The binder covers a largely nonpolar face of the target's beta sheet, together with neighbouring loops, the edge of a helix and the C-terminal tail. The target is the molybdopterin synthase sulfur carrier subunit from Gammaproteobacteria, and the binder is a nanobody, numbered sequentially rather than by an antibody scheme.

Target sequence: MMFSIQYFASVREQLGSAGETLEASGQIHTVADLTAMLAARGGAWTVLEDRHAVLVAVDQTVADRNRALTGHEEVAFFPPMTGG

Starting nanobody: DVQLVESGGGLVQAGGSLRLSCAASGFTVSSADMYWGRQAPGKGREWVSGIFADGGKIYYASSVKGRFTISRDNAKNTLYLQMNNLKPEDTALYYCATPKSSSRPYGDDDYYWGQGTQVTVSS

A model of the two together, with the target as the first chain:
């Protein structure tokens, strides 16, 4: 599986990366799985699992952490515009 | 100094179209992350669409993807939301927002907000 990942705004600043191509095992089935793999790097990366601090988009559409992945998607992480 | 002024709302029949504008001052729209949000009566605010300063990348909520288009006009320092195939559930106060540059945006006080423009879609 090969994901094109982008990090924006304060997420980019906290991680020190604007993006990457991630080659991953076949055990990534959802956004939550992908996020957990990235967060396992530790340190600043653990913020990606905080769904109140980081919003995720898949192929230009904001998605829930349960969104299914097929292994060819563009995934973006960025801070939310919080609402009530 | 930062100010966002929305316009272009109104009453429209289902299936119709509206174009919203967000005139910005105190910063350059092309250099900022810009968002559209909406709030229906008695509901929380919903994120609708965003355009990021980095490469102008554009993202949409699933409820509006394919119907709404965000854009900006750098010469006019203005953000737009073209809304097509409007539905009664799109009825809301629409507002634009931009994150404050000095903080990580984890709450409402981390954003500059416009006052909003009302969109009402009749069935």
């Amino acid at each position: 599986m090969m994901f094109s990942i982008q990090y924006f705004a304060s997420v980019r600043e906290q991680l020190g990366s604007a993006g990457e191509t991630l080659e991953a095992s076949g055990q990534i089935h959802t956004v939550a799985d992908l996020t957990a793999m990235l967060a396992a790097r530790g340190g600043a990366w653990t913020v990606l699992e905080d769904r109140h601090a980081v919003l995720v988009a898949v192929d230009q559409t904001v998605a829930d952490r349960n969104r299914a992945l097929t292994g060819h998607e563009e995934v973006a992480f960025f801070p939310p515009m919080t609402g009530g | 100094d930062v100010q966002l002024v929305e316009s272009g709302g109104g009453l429209v029949q289902a299936g119709g179209s509206l174009r919203l504008s967000c005139a910005a001052s105190g910063f350059t729209v092309s250099s900022a992350d810009m968002y559209w949000g909406r709030q229906a009566p008695g509901k929380g605010r919903e994120w609708v669409s965003g355009i990021f300063a980095d490469g102008g990348k554009i993202y949409y909520a699933s409820s509006v993807k394919g119907r709404f288009t965000i854009s900006r006009d750098n010469a006019k320092n203005t953000l737009y939301l073209q809304m097509n195939n409007l539905k009664p559930e799109d009825t809301a106060l629409y507002y634009c927002a931009t994150p404050k540059s000095s903080s990580r945006p984890y709450g409402d006080d981390d954003y500059y907000w416009g006052q909003g423009t009302q969109v009402t879609v009749s069935s």

At the outset, the binder's CDR2 lies over target Phe8 and Phe78, several binder aromatics surround target Met81, and CDR3 reaches the helix carrying target Ser10 and Gln14. All structures and binding outcomes here are computed predictions, not measurements.

## Candidate 1

Q: What happens with methionine in place of Asp33 in CDR1 and glutamine in place of Ile58 in CDR2?

A: Predicted binding is greatly reduced. The original residues only graze target Ala9 and Gln60, respectively, yet the candidate has no reliable pose. Those light contacts do not explain the loss, and neither edit can be singled out.

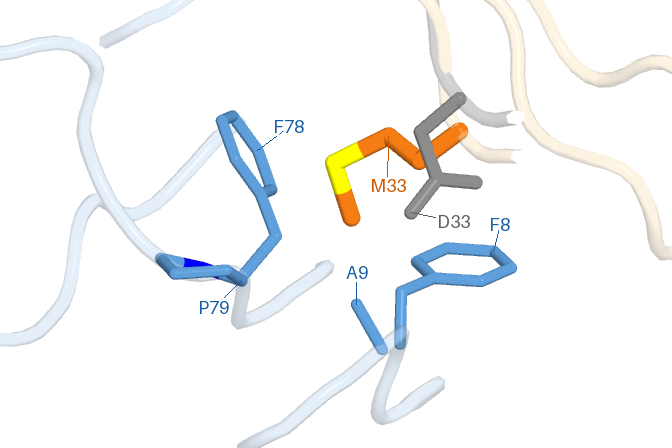
Methionine (new side chain, orange) in place of Asp33 (old side chain, gray), with target Phe8, Ala9, Phe78 and Pro79 in blue. Only one of the repeated predictions is pictured each time, with dashes for its possible hydrogen bonds; only those that persist from model to model count as bonds in the text.

## Candidate 2

Q: How does threonine in place of Tyr59 in CDR2 fare?

A: The predicted effect is negative. Tyrosine spreads across target Phe8, Ala57, Gln60, Ala76 and Phe78, and without it the binder's placement is uncertain. Threonine is probably too short to cover this broad patch.

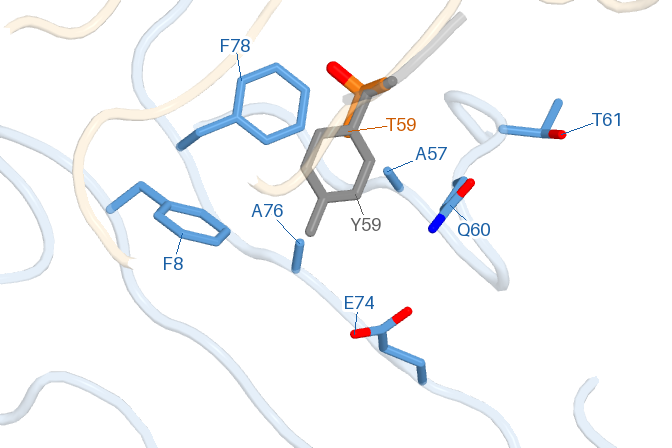
Threonine in place of Tyr59, with target Phe8, Ala57, Gln60, Ala76 and Phe78.

## Candidate 3

Q: What does isoleucine in place of Tyr111 in CDR3 do?

A: Predicted binding is improved, and the edit is carried forward. Tyrosine's hydrogen bonds to the backbone of target Pro80 and Met81 disappear, but isoleucine still rests against Met81, a suitable nonpolar partner. Binder Tyr106 trades target Ala53 for Pro79, and binder Trp113 gains target Thr82. The rearranged packing may outweigh the lost bonds.

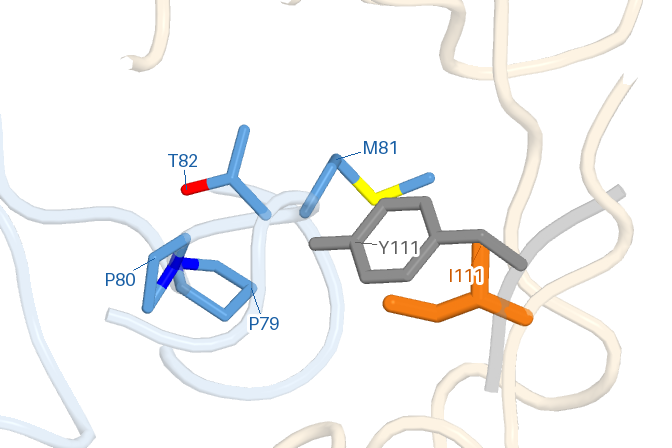
Isoleucine in place of Tyr111, with target Pro79, Pro80, Met81 and Thr82.

## Candidate 4

Q: What follows from tyrosine in place of Phe52 in CDR2?

A: This edit is expected to reduce affinity sharply. Phenylalanine lies against target Phe8 and Phe78, whereas tyrosine yields no dependable complex. The only addition is a hydroxyl, which may lack room or a polar partner among these rings.

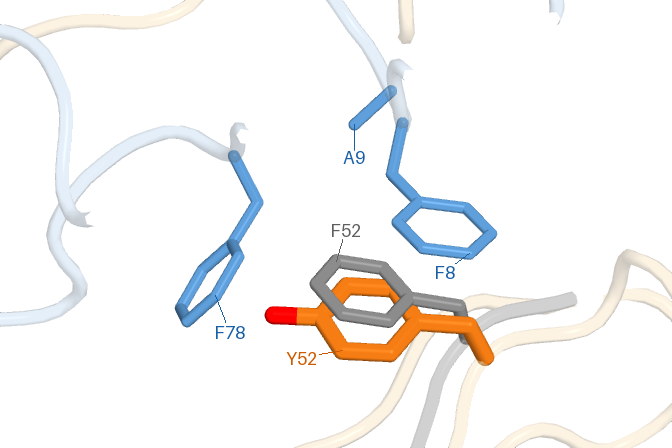
Tyrosine in place of Phe52, with target Phe8, Ala9 and Phe78.

## Candidate 5

Q: What about glutamine in place of Ile58 together with tryptophan in place of Ala97 in CDR3?

A: The predicted effect is strongly negative, and no clear binding mode emerges. Binder Ala97 touches target Met81, so a bulky indole could crowd that residue. However, Gln58 also appears in candidate 1 and may contribute to both losses.

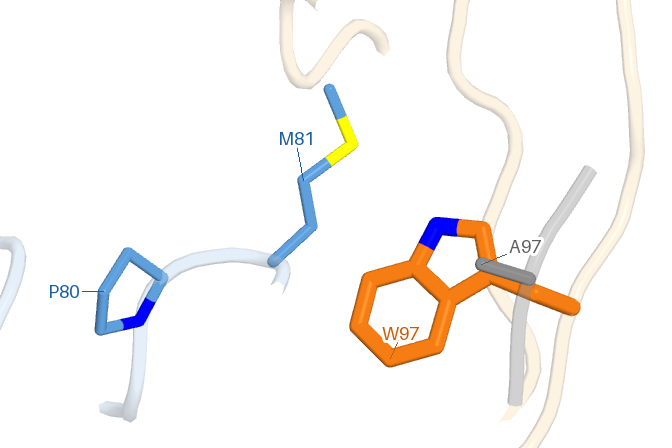
Tryptophan in place of Ala97, with target Pro80 and Met81.

## Candidate 6

Q: What comes of glutamate in place of Asp33 with aspartate in place of Ser102 in CDR3?

A: Predicted binding is reduced. Glu33 reaches target Ala9, hydrogen bonding to its backbone, and forms a salt bridge with target Arg12, but binder Asp54 loses its own bridge to that arginine. Asp102 gives up serine's faint contacts with target Ala9, Ser10 and Glu13. Binder Lys57 gains target Gln6, while binder Tyr59 bonds to target Glu74 and leaves Phe78. The salt bridge merely changes hands, and the new polar contacts may not repay the lost aromatic packing.

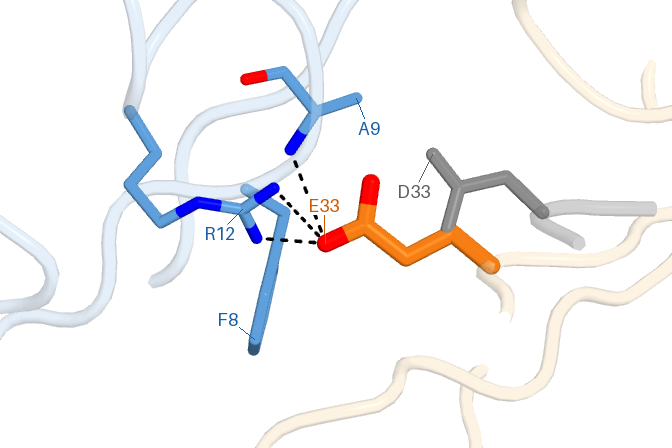
Glutamate in place of Asp33, with target Phe8, Ala9 and Arg12.

## Candidate 7

Q: How does the binder respond to lysine in place of Tyr35 in CDR1 plus tyrosine in place of Phe52?

A: The pair is expected to reduce affinity greatly, and the pose becomes uncertain. Tyr52 alone already causes a large loss. Trading a ring that touches target Met81 for a charged chain is plausibly unfavorable too, but its share is unknown.

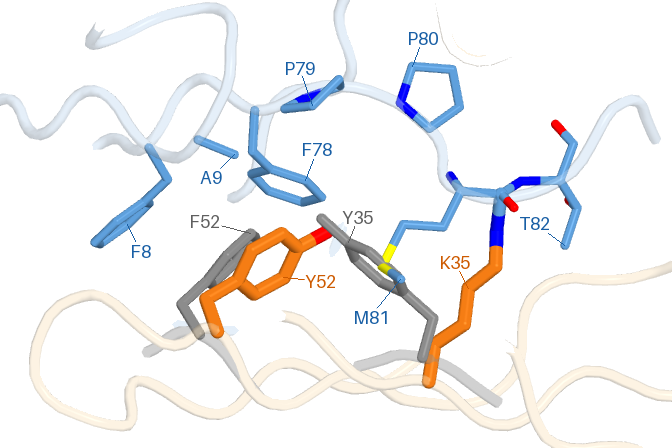
Tyrosine in place of Phe52 and lysine in place of Tyr35, with target Phe8, Phe78 and Met81.

## Candidate 8

Q: What is the effect of glutamate in place of Phe52 and glycine in place of Pro105 in CDR3?

A: Predicted binding is much reduced, with no trustworthy pose. Glutamate puts a charge where a ring meets target Phe8 and Phe78, while glycine removes a rigid residue lying against target Gln14. Either edit could be responsible.

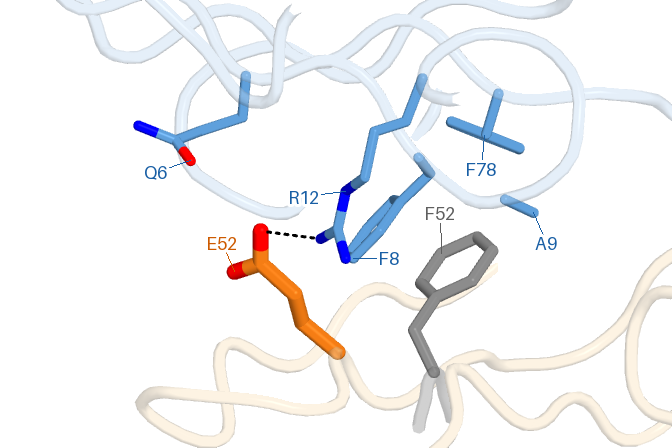
Glutamate in place of Phe52, with target Phe8, Arg12 and Phe78.

## Candidate 9

Q: What happens with tryptophan in place of Asp33?

A: The predicted effect is negative. Aspartate only brushes target Ala9, yet with tryptophan the binder cannot be placed reliably. Every replacement tried here is larger than aspartate, which hints at limited room, although only this one is tested alone.

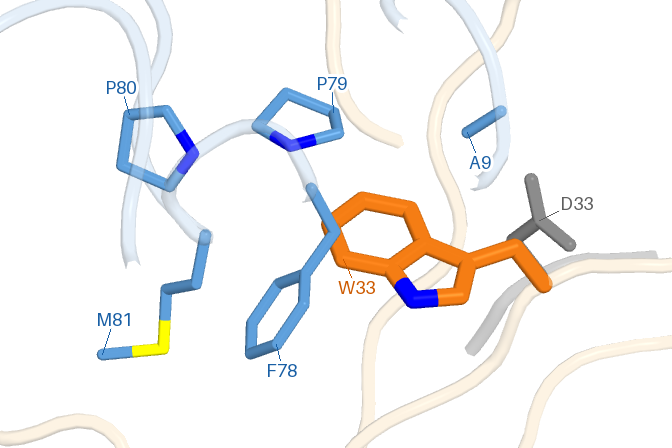
Tryptophan in place of Asp33, with target Ala9, Phe78, Pro79 and Met81.

## Candidate 10

Q: How does histidine in place of Tyr59 fare?

A: Predicted binding is severely reduced, and the complex is poorly defined. Histidine is aromatic, but smaller and more polar than tyrosine. Like threonine, it probably covers the patch around target Phe8, Ala76 and Phe78 inadequately.

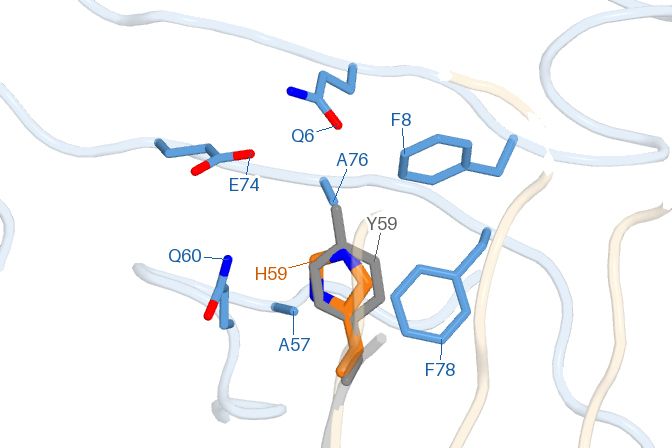
Histidine in place of Tyr59, with target Phe8, Ala57, Gln60, Ala76 and Phe78.

## Candidate 11

Q: What do valine in place of Asp54 in CDR2 and methionine in place of Ser102 do together?

A: Predicted binding is essentially unchanged, and neither edit is kept. Val54 leans on target Arg12 but lacks aspartate's salt bridge to it and contact with target Phe8. Met102 settles against target Ala9. The new packing may offset the losses, or the bridge may matter little.

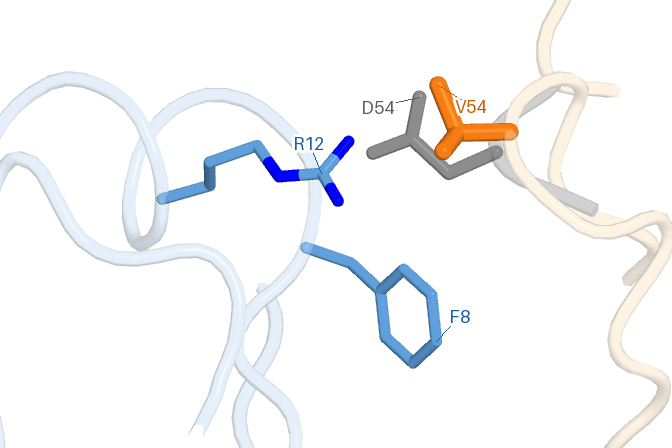
Valine in place of Asp54, with target Phe8 and Arg12.

## Candidate 12

Q: What follows from arginine in place of Ser102 and valine in place of Tyr106, both in CDR3?

A: The predicted effect is strongly positive, and both edits join Ile111 in the best design so far. Whereas Tyr106 lies on target Pro79 and Met81, Val106 nestles among target Ser10, Val11, Gln14, Val47 and Ala53, with a backbone hydrogen bond to Gln14. Binder Asp109 gains a hydrogen bond to target Ser10 and contact with Pro79. Arg102 forms a salt bridge with target Glu13, despite the nearby positive charge of target Arg12. Compact valine seems to let the loop seat against the helix, though this candidate cannot divide the credit.

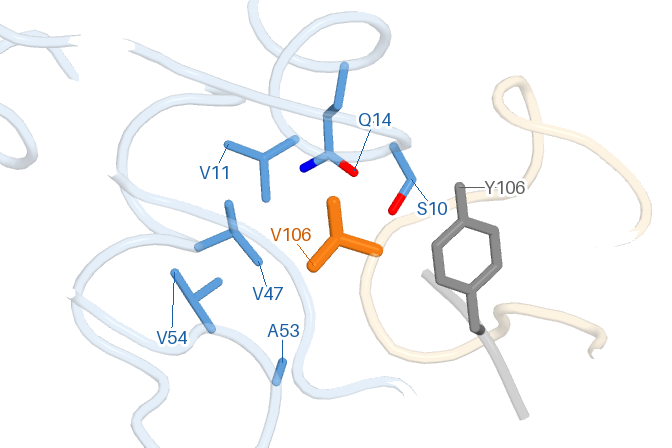
Valine in place of Tyr106, with the old binder overlaid on the new pose beside target Ser10, Val11, Gln14, Val47 and Ala53.

## Candidate 13

Q: What does valine in place of Gly107 in CDR3 do?

A: It is expected to reduce affinity greatly. Glycine skims target Ala53, while the new valine finds no lasting contact. Its neighbour Val106 loses target Ser10, Val11 and the hydrogen bond to Gln14, suggesting that glycine permits the loop shape that seats Val106.

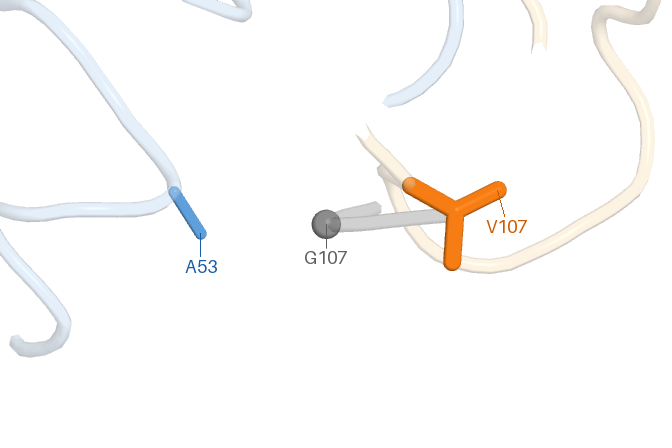
Valine in place of Gly107, with target Ala53.

## Candidate 14

Q: What about isoleucine in place of Lys57 in CDR2?

A: Predicted binding is sharply reduced. Lysine lies against target Phe8, and the isoleucine version has no convincing pose. A shorter, branched side chain may lack the reach or charge suited to this spot near target Glu74.

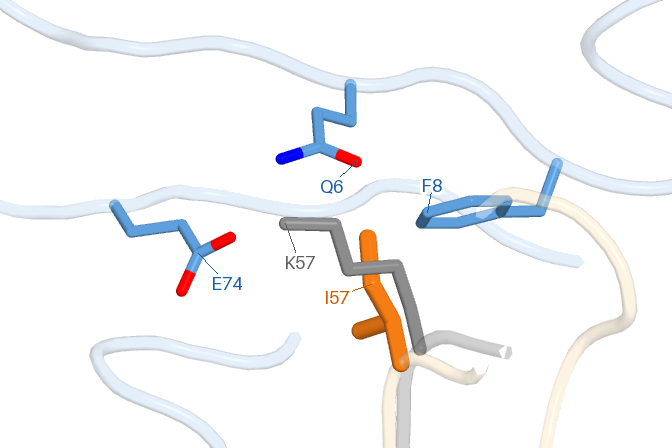
Isoleucine in place of Lys57, with target Gln6, Phe8 and Glu74.

## Candidate 15

Q: What is the effect of glycine in place of Ile58?

A: The edit is expected to enhance affinity and is kept. Isoleucine hardly reaches target Gln60, but glycine makes a backbone hydrogen bond to it. Binder Lys57 moves from target Phe8 to Gln60 and forms a salt bridge with target Glu74, while binder Trp47 picks up target Met81. Removing the side chain probably lets this stretch of backbone settle closer.

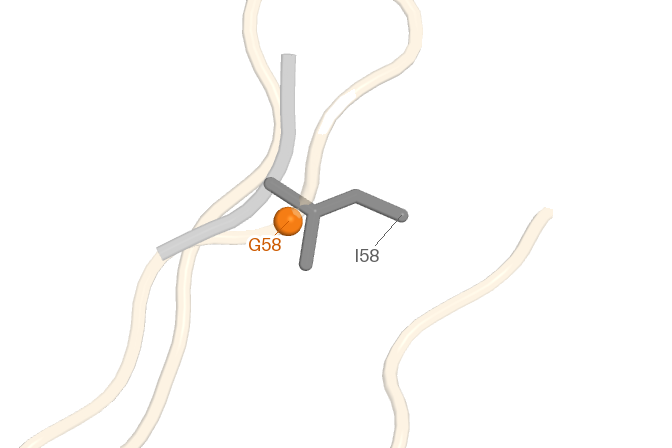
Glycine in place of Ile58, with no target residue near enough to draw.

## Candidate 16

Q: How does arginine in place of Asp110 in CDR3 fare?

A: The predicted effect is about neutral, so Asp110 stays. Neither side chain engages the target steadily. Binder Arg102 loses its salt bridge to target Glu13 at no evident cost, suggesting that this bridge contributes little.

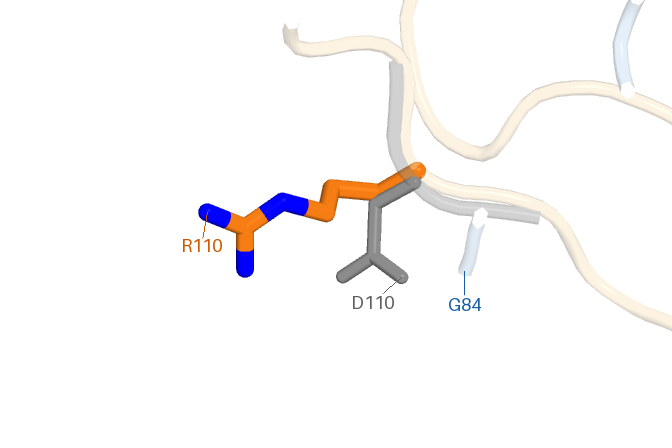
Arginine in place of Asp110, with target Gly84.

## Candidate 17

Q: What happens with methionine in place of Gly58?

A: Relative to the best design so far, predicted binding is reduced. The backbone hydrogen bond to target Gln60 survives, but binder Lys57 no longer rests against that residue. Glycine's advantage may therefore lie partly in how it positions its neighbour.

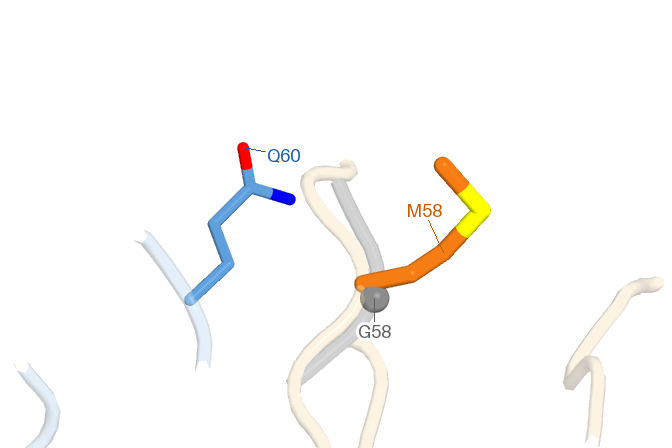
Methionine in place of Gly58, with target Gln60.

## Candidate 18

Q: What comes of serine in place of Val106?

A: The predicted effect is negative. Serine holds none of valine's contacts around target Val11, Gln14 and Val47, and binder Asp109 loses its hydrogen bond to target Ser10. With Arg102 still present, this shows that valine itself matters, probably by filling a nonpolar hollow.

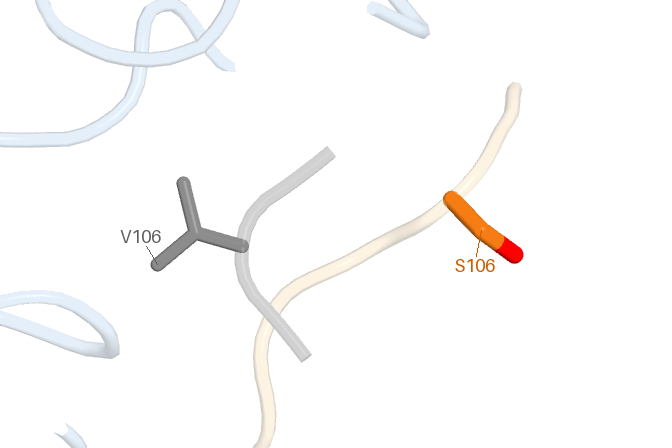
Serine in place of Val106, with the old binder overlaid on the new pose and no target residue near enough to draw.

## Candidate 19

Q: What do isoleucine in place of Lys57 and tyrosine in place of Val106 do together?

A: Predicted binding is greatly reduced. Ile57 still touches target Gln60 but cannot form the salt bridge to Glu74. Tyr106 meets target Ser10, Ala53 and Pro79 while missing Val11, Gln14 and Val47, as though too large for the hollow. Binder Asp109 also loses its bond to target Ser10. Both edits may contribute.

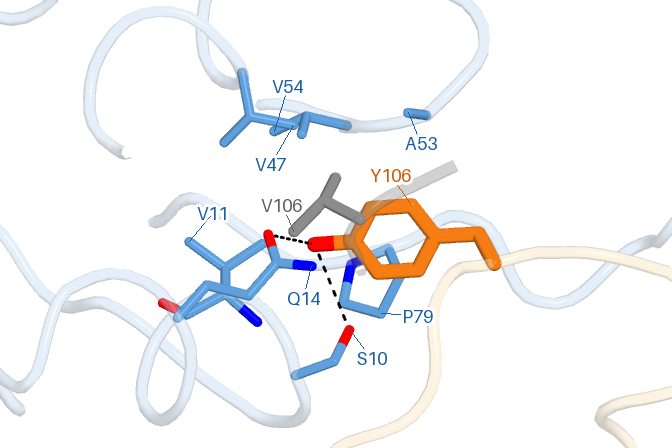
Tyrosine in place of Val106, with the old binder overlaid on the new pose beside target Ser10, Val11, Gln14, Val47, Ala53 and Pro79.

## What the target wants

The best design overall is candidate 15, with glycine in place of Ile58, arginine in place of Ser102, valine in place of Tyr106 and isoleucine in place of Tyr111. Its predicted binding is greatly improved over the start, and its interface is modelled with confidence.

Final nanobody: DVQLVESGGGLVQAGGSLRLSCAASGFTVSSADMYWGRQAPGKGREWVSGIFADGGKGYYASSVKGRFTISRDNAKNTLYLQMNNLKPEDTALYYCATPKSRSRPVGDDDIYWGQGTQVTVSS

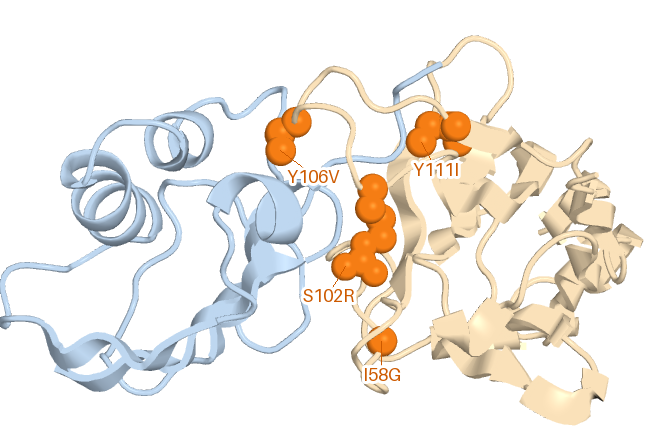
The final complex, with the target in pale blue, the binder in pale orange and side chains that differ from the start as orange spheres.

Over target Phe8 and Phe78, the predictions favor phenylalanine at binder position 52 and tyrosine at 59. Alongside, they favor Lys57 reaching target Glu74, and Gly58 bonding through its backbone to target Gln60, next to the backbone pairing of binder Tyr60 with target Gln60 and Val62. Target Met81 sits in a mostly aromatic cradle of binder Tyr35, Trp47, Tyr95, Ala97 and Trp113, and isoleucine is preferred to tyrosine at binder position 111.

Against the target's helix, the predictions favor a compact nonpolar side chain at binder position 106, followed by glycine at 107, with binder Asp109 bonding to target Ser10. The salt bridges from binder Asp54 and Arg102 appear less important, and position 110 tolerates a charge reversal.

In the binder, the predictions argue against added polarity at 52, smaller polar residues at 59, tryptophan at 33, isoleucine at 57, bulky side chains at 58 or 107, and either serine or tyrosine at 106.